Q: A methionine on one of the target's helices faces the binder beside a β-strand. The target is an S16 family serine protease from Streptomyces, possibly just one domain, with the sequence LFSRVNIDKLTPGDLTGGKFVAGTGTIDDAGKVGPIGGINMKLVGARDAGARYFLTPDDNCASAAADTPDGLTLVRVKTIEDATKSMEQIRTGKTAGLPSCSTG

The starting design is a 74-residue minibinder: MTVDFIQNPKNGIKLTADDGSYVRLMPDDDDDDDTVIIEIFKNGETRRFTQKVKPEENMKELFDLLLSELKALQ

The two are predicted to dock like this:
Amino acid sequence: LFSRVNIDKLTPGDLTGGKFVAGTGTIDDAGKVGPIGGINMKLVGARDAGARYFLTPDDNCASAAADTPDGLTLVRVKTIEDATKSMEQIRTGKTAGLPSCSTG
Amino acid sequence: MTVDFIQNPKNGIKLTADDGSYVRLMPDDDDDDDTVIIEIFKNGETRRFTQKVKPEENMKELFDLLLSELKALQ
């Protein structure tokens, strides 16, 4: 008999939680998320498209944080697991403690 | 491989590669409550199929599936 506890995470209508999240990165076979070129242009494009959150490779954080568009929250990711954990937190509105690019 | 990611109500969850090919996971609105729609785009062609989601699967497993499908398009 299937366990039903995991079905609640995947129900139709709950995939996004009504949130708009964008992101980018290089992804290797081990699931590590690496930097890309032109991060600041991608941030602007994402904000202009309506994103409120941007999943940002850790190695891009310094450049991204130095010139972040208004209304966009940067979320630091190092791996696919980091990214998916943050996506779940955003989907459910539990955004306190999201990893940030700031040192603050 | 470089991947752009979008999650919003319109697109569901979508991964796009540099060549413009993408894979997208969207909710399935039929009465079968553990399926999703997988959409695959490559070279101007779009394919869609339903995927049964196992009870133990979670966001990471779905993302890994989409990533695997995108990698296969390359």
């Amino acid at each position: 008999l299937f366990s039903r506890v995991n079905i609640d995470k995947l129900t139709p209508g709950d995939l996004t939680g009504g949130k708009f999240v964008a992101g980018t990165g290089t992804i290797d076979d081990a699931g590590k998320v690496g930097p890309i070129g032109g991060i600041n242009m991608k941030l602007v494009g994402a904000r202009d498209a309506g994103a409120r959150y941007f999943l940002t490779p850790d190695d891009n954080c310094a450049s991204a944080a130095a010139d972040t568009p208004d209304g966009l929250t940067l979320v630091r990711v190092k791996t696919i697991e980091d990214a998916t954990k943050s996506m779940e937190q955003i989907r459910t509105g539990k955004t306190a403690g999201l990893p940030s690019c700031s040192t603050g | 491989m470089t991947v752009d990611f979008i999650q919003n109500p319109k697109n569901g969850i979508k991964l796009t590669a540099d060549d413009g090919s993408y894979v997208r996971l969207m909710p399935d609105d039929d009465d079968d409550d553990d399926t999703v729609i997988i959409e695959i785009f490559k070279n101007g062609e779009t394919r869609r199929f339903t995927q049964k989601v196992k009870p133990e699967e979670n966001m990471k497993e779905l993302f890994d599936l989409l990533l695997s499908e995108l990698k296969a398009l390359q």

How do they meet?

A: All structures and effects here come from computation, not experiment. That methionine, the target's Met87, touches the binder's Phe5, Met59 and Phe63. The binder's first strand pairs with the target's through backbone hydrogen bonds at Val21, Gly23, Gly25 and Ile27, while its helix rests against the target helix bearing Met87. Each mutant is compared with the working design, the best so far.

Q: What does p.Asp28Asn do to the binder?

A: Predicted affinity is essentially unchanged. Neither side chain makes steady contact with the target from this loop, so removing the charge seems to matter little.

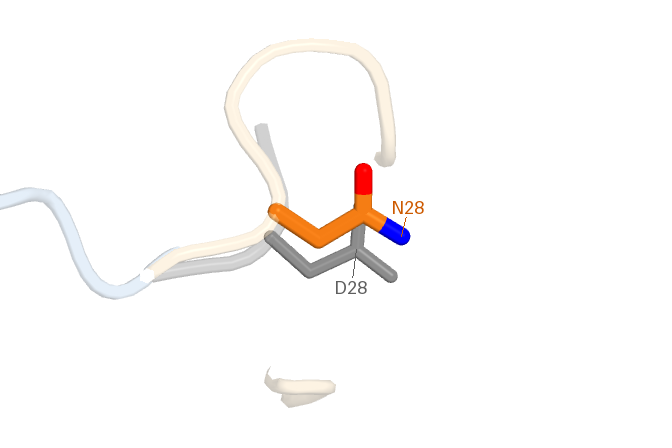
The p.Asp28Asn site, with no target residue near enough to draw; close-ups show old side chains in gray, new ones in orange and target residues in blue. Only one of the repeated predictions is pictured each time, with dashes for its possible hydrogen bonds; the text counts only contacts that most of the models share.

Q: And p.Gln7Asn, in the first strand?

A: The predicted effect is neutral. Both residues pack against the target's Thr16 and keep the backbone pairing with its Val21. The shorter asparagine adds a hydrogen bond to the backbone of target Leu15, without evident benefit.

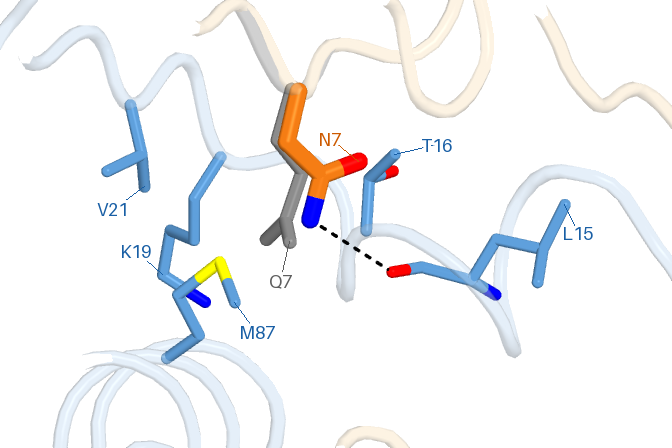
The p.Gln7Asn substitution with target Leu15, Thr16, Lys19, Val21 and Met87.

Q: What about p.Met26Ala, in the third strand?

A: The modelled interaction holds steady. Methionine and alanine alike only graze the target's Leu15, so the long side chain apparently contributes little.

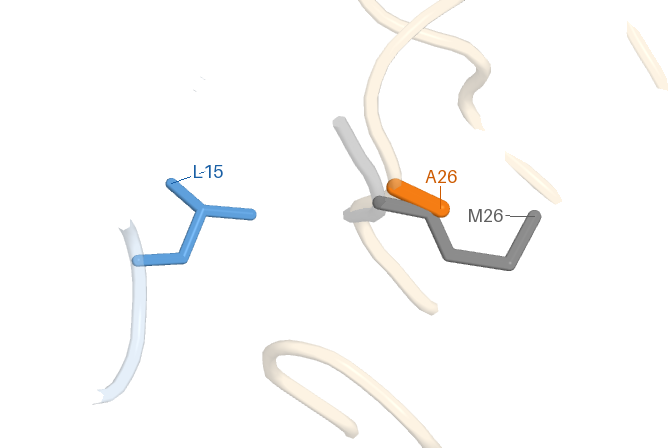
The p.Met26Ala substitution beside target Leu15.

Q: How does p.Phe5Pro fare together with p.Glu56Lys?

A: Predicted affinity decreases sharply, and the mutant cannot be placed reliably on the target. Phe5 packed against the target's Val21, Ala22, Gly23, Leu55 and Met87, with backbone hydrogen bonding to Gly23. The loop residue Glu56 merely brushed target Asn6. Proline lacks a backbone NH and fits poorly within strands, making it the likelier cause, though the charge reversal is not tested separately. Both are discarded.

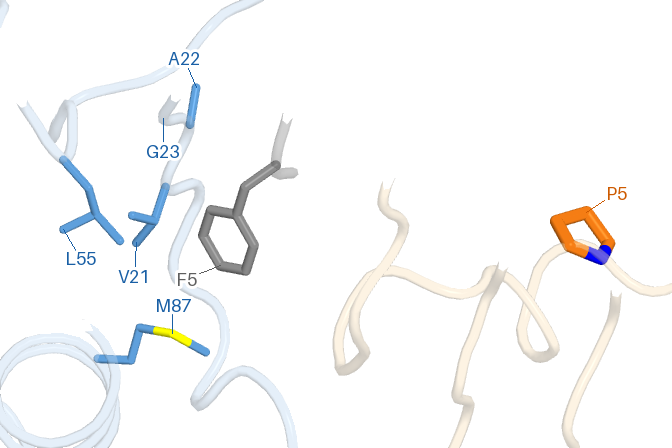
The p.Phe5Pro mutant laid onto the earlier pose, with target Val21, Ala22, Gly23, Leu55 and Met87.

Q: What comes of p.Leu62Met, in the helix?

A: Predicted affinity stays about level. Leucine had no steady target contact, while methionine reaches the target's Leu10 and Leu15. The added packing brings no clear gain, and leucine stays.

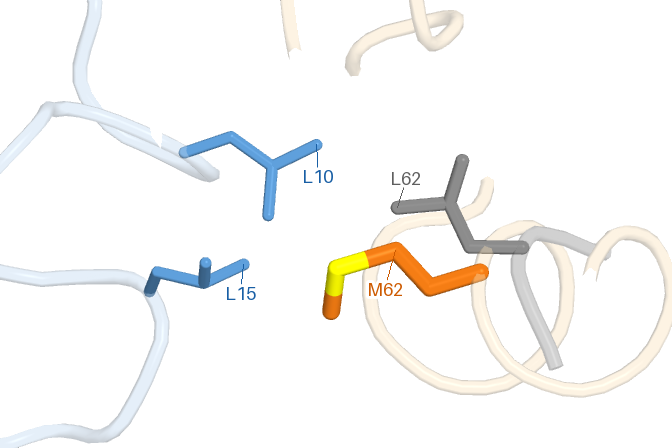
The p.Leu62Met substitution with target Leu10 and Leu15.

Q: And p.Ile6Thr, in the first strand?

A: The predicted effect is negligible. Isoleucine's packing on the target's Phe20 gives way to faint contacts with its Val21 and Ala22. Threonine is also β-branched and suits a strand, which may explain the tolerance.

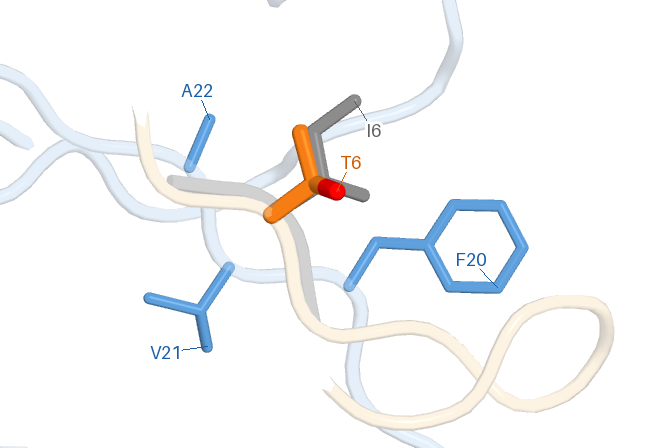
The p.Ile6Thr substitution with target Phe20, Val21 and Ala22.

Q: What happens with p.Phe5Leu?

A: The modelled interaction gets stronger. Leucine keeps the backbone bonding to the target's Gly23 and the packing on Gly23, Leu55 and Met87. It gives up the ring's contacts with target Val21 and Ala22, while the binder's Gln7 now packs on Val21. A smaller hydrophobic side chain may fit more comfortably between the target's strand and helix and, unlike proline, preserves the pairing. Leu5 enters the working design.

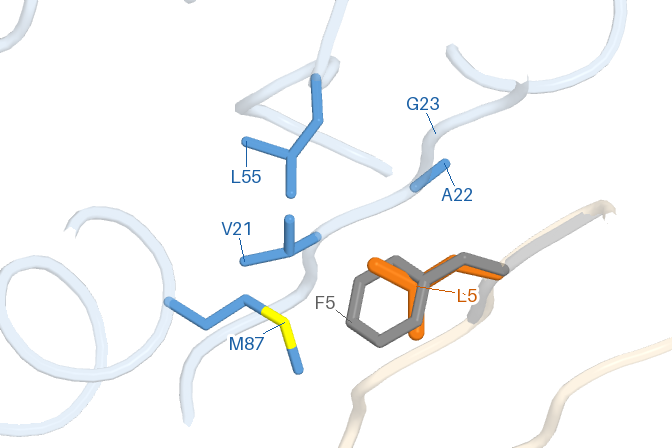
The p.Phe5Leu substitution with target Val21, Ala22, Gly23, Leu55 and Met87.

Q: How about p.Asp33Pro, in the acidic loop?

A: Predicted affinity hardly moves. A glancing contact with the target's Lys9 is exchanged for equally light ones with its Thr11 and Pro12.

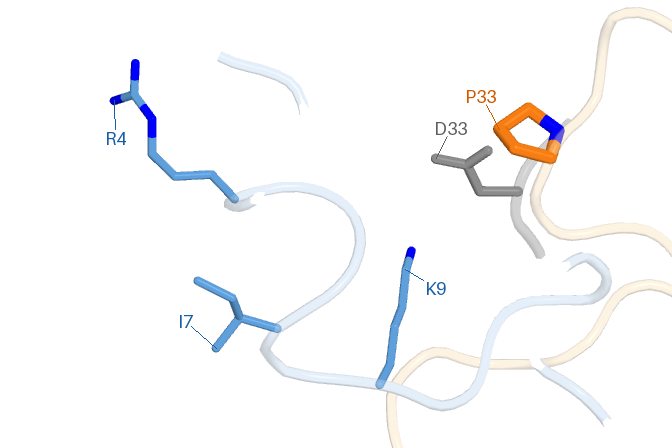
The p.Asp33Pro substitution with target Arg4, Ile7 and Lys9.

Q: What does p.Gln7Leu do alongside p.Leu62Met?

A: Predicted affinity increases. Like glutamine, Leu7 packs on the target's Thr16, Val21 and Met87 and pairs with the Val21 backbone. At binder position 62, faint contacts with target Leu10 and Leu15 disappear. The contacts alone don't explain the gain, but leucine plausibly suits this largely nonpolar patch better than the amides of glutamine or asparagine. Met62 was neutral earlier, which points toward Leu7, although Leu7 is not tested alone. Both join the working design.

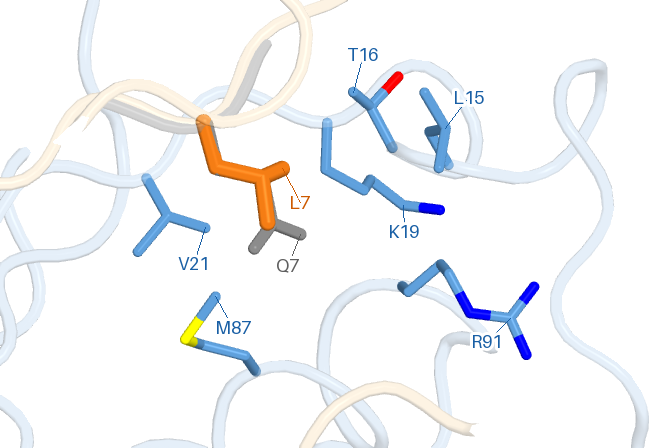
The p.Gln7Leu substitution with target Leu15, Thr16, Lys19, Val21, Met87 and Arg91.

Q: What about p.Asp31Gly?

A: The modelled interaction is much the same. This loop position has no steady target contact before or after, and seems to tolerate losing its side chain.

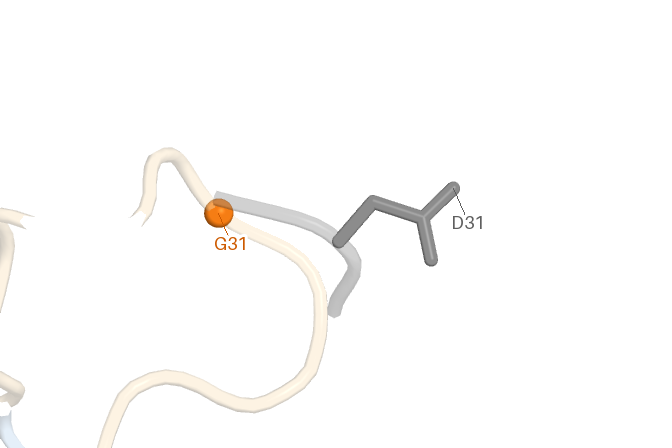
The p.Asp31Gly site, with the old binder laid onto the new pose and no target residue near enough to draw.

Q: And p.Asp33Pro on the present working design?

A: The predicted effect is neutral here too. Both residues just skim the target's Pro12, so stiffening the loop offers no apparent advantage.

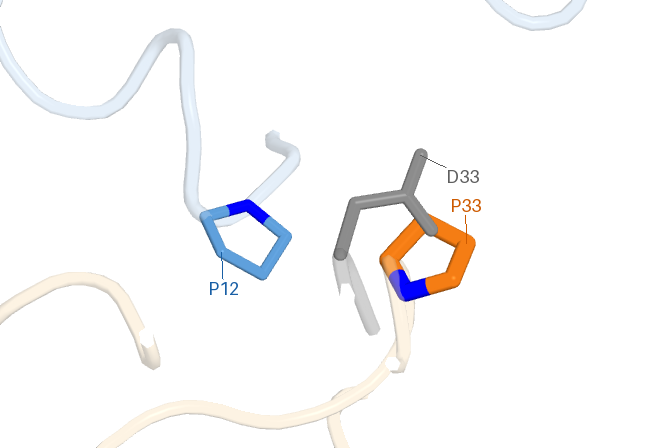
The p.Asp33Pro substitution beside target Pro12.

Q: What follows from p.Asp30Asn?

A: Predicted affinity is about the same. Neither the acid nor the amide engages the target steadily, as at the binder's nearby position 28.

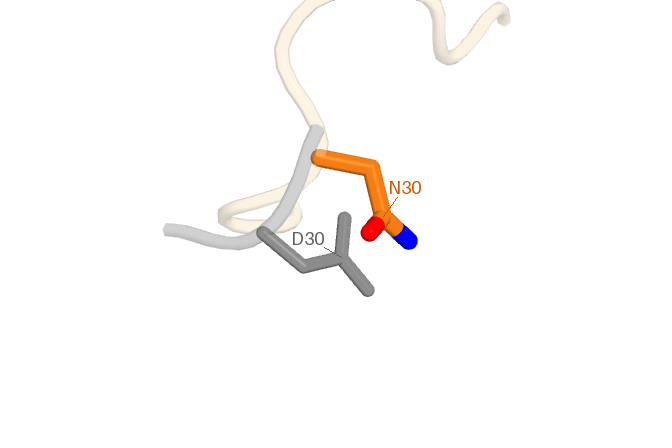
The p.Asp30Asn site, with no target residue near enough to draw.

Q: How does p.Ile13Leu fare, in the second strand?

A: The modelled interaction shows no real change. Isoleucine lightly touches the target's Met87, and leucine brushes Leu15 as well. The binder's Leu5 gains packing on target Ala22, and its Pro9 on target Thr16, but these additions make no clear difference. Ile13 stays.

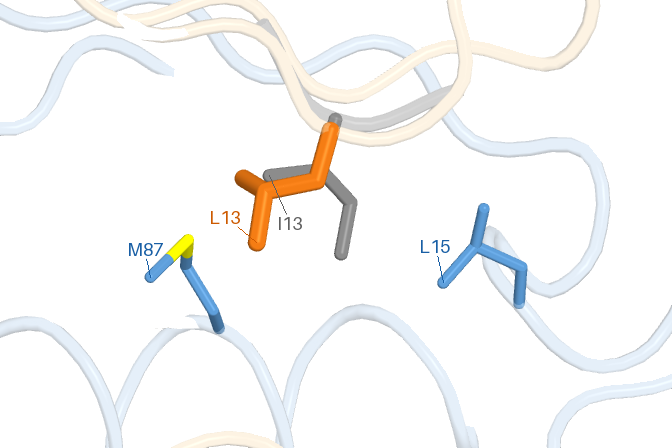
The p.Ile13Leu substitution with target Leu15 and Met87.

Q: What about p.Ser21Thr with p.Asn58Ala?

A: The predicted effect is strongly negative. Binder position 21, in the third strand, has no steady target contact either way. Asn58, in the loop just before the helix, had none either, and alanine only grazes target Leu15. The larger changes lie elsewhere. The binder's Phe63 loses the target's Thr84 and Met87 and meets Ala83 instead, while its Ile6 loses target Ala22 and its Pro9 gains target Lys19. This suggests a shifted helix, though the pair alone cannot show which substitution is responsible. Neither is kept.

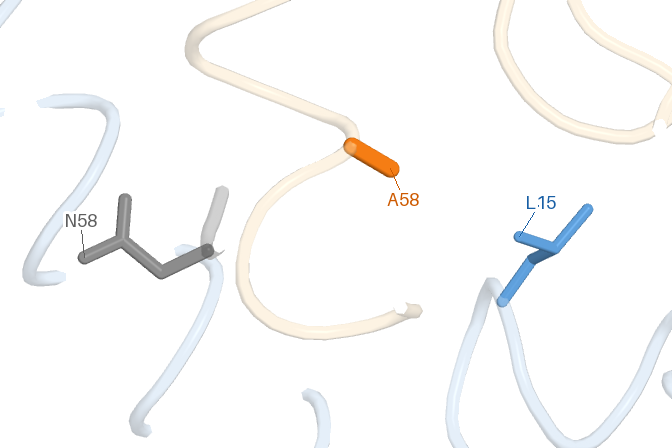
The p.Asn58Ala substitution beside target Leu15, with the old binder laid onto the new pose.

Q: And p.Asp33Pro with p.Thr35Val?

A: Predicted affinity remains level. Binder position 33 loses its slight touch on target Pro12, and position 35, in the fourth strand, makes no steady target contact as threonine or valine.

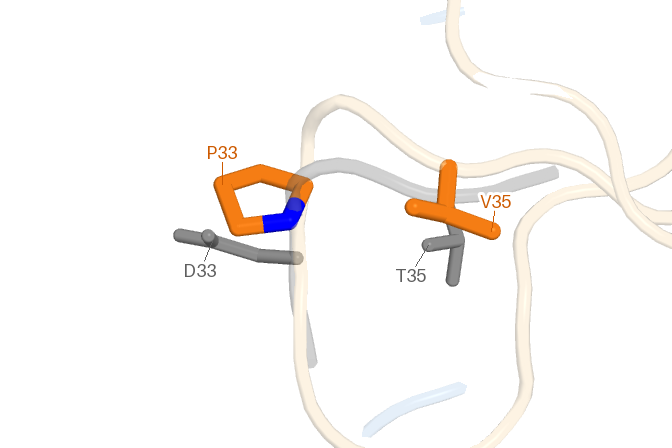
The p.Asp33Pro and p.Thr35Val sites, with the old binder laid onto the new pose and no target residue near enough to draw.

Q: What does p.Asn58Ala do by itself?

A: The modelled interaction gets weaker, though less so than with p.Ser21Thr included. Neither residue contacts the target steadily, yet the neighboring binder residue Met59 trades the target's Thr84 for Glu88, and the binder's Ile6 again loses target Ala22. Asparagine often caps the start of a helix by hydrogen bonding to its backbone, which alanine's side chain cannot do. Asn58 may therefore help position the helix, and it stays.

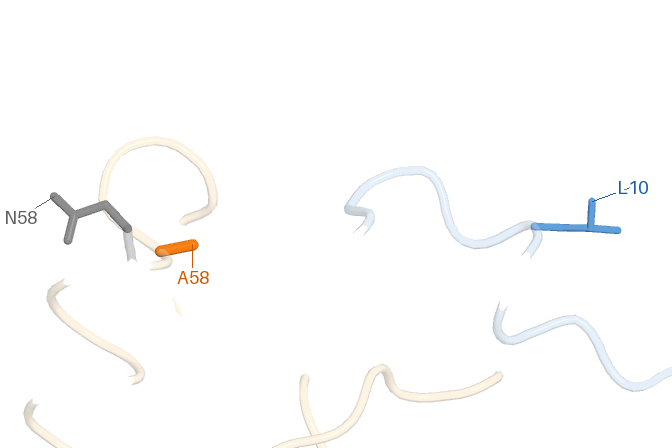
The p.Asn58Ala substitution near target Leu10.

Q: And p.Asp33Ser?

A: The predicted effect is neutral. A light touch on the target's Pro12 is replaced by marginal contacts with its Lys9 and Leu10. As with proline, this peripheral position seems indifferent, and Asp33 remains.

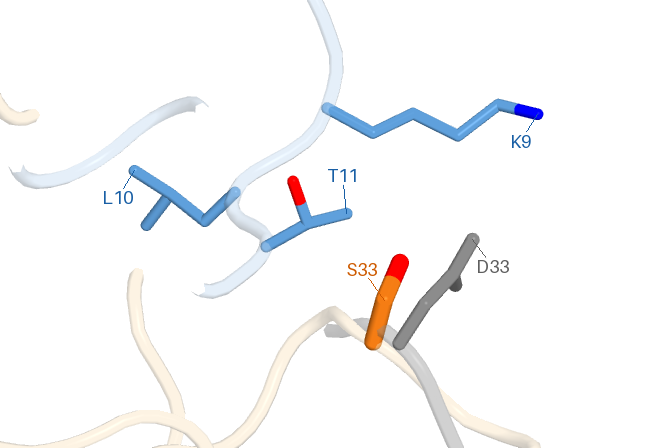
The p.Asp33Ser substitution with target Lys9, Leu10 and Thr11.

Q: Which design is best overall?

A: The one carrying p.Phe5Leu, p.Gln7Leu and p.Leu62Met. Its predicted affinity is far higher than the starting design's, and its interface is modelled with confidence. Its sequence is MTVDLILNPKNGIKLTADDGSYVRLMPDDDDDDDTVIIEIFKNGETRRFTQKVKPEENMKEMFDLLLSELKALQ

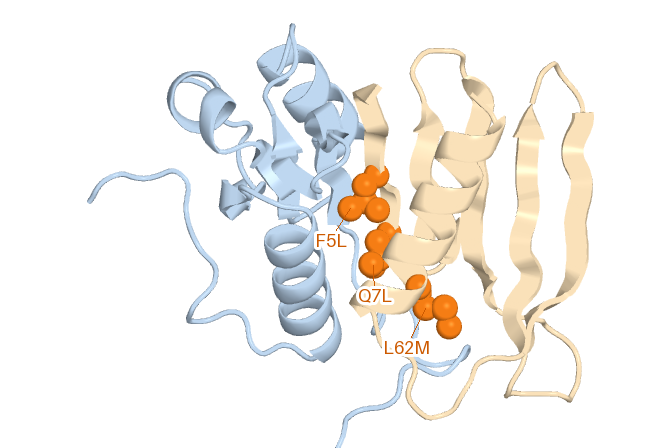
The final complex, with the target pale blue, the binder pale orange and side chains that differ from the start as orange spheres.

Q: What does this target want from a binder?

A: The predictions favor an unbroken strand in which binder residues 1, 3, 5 and 7 pair with the target's Ile27, Gly25, Gly23 and Val21. They favor leucine over phenylalanine at binder position 5, against target Leu55 and Met87, and probably leucine at position 7, against target Thr16, Val21 and Met87. The binder's Asp4 supplies a hydrogen bond to target Thr24 and a salt bridge to target Lys42, although it is never varied.

Other hydrophobic contacts also persist without being tested. The binder's Met59 and Phe63 cover the target's Thr84 and Met87, its Val3 and Leu67 meet target Ile27, and its Leu25 and Pro27 rest on target Leu15.

The predictions favor keeping the binder's Asn58, probably as a helix cap, and show little to gain from the changes tried in the acidic loop. They argue for avoiding alanine at position 58, especially with threonine at 21, and most likely proline within the pairing strand.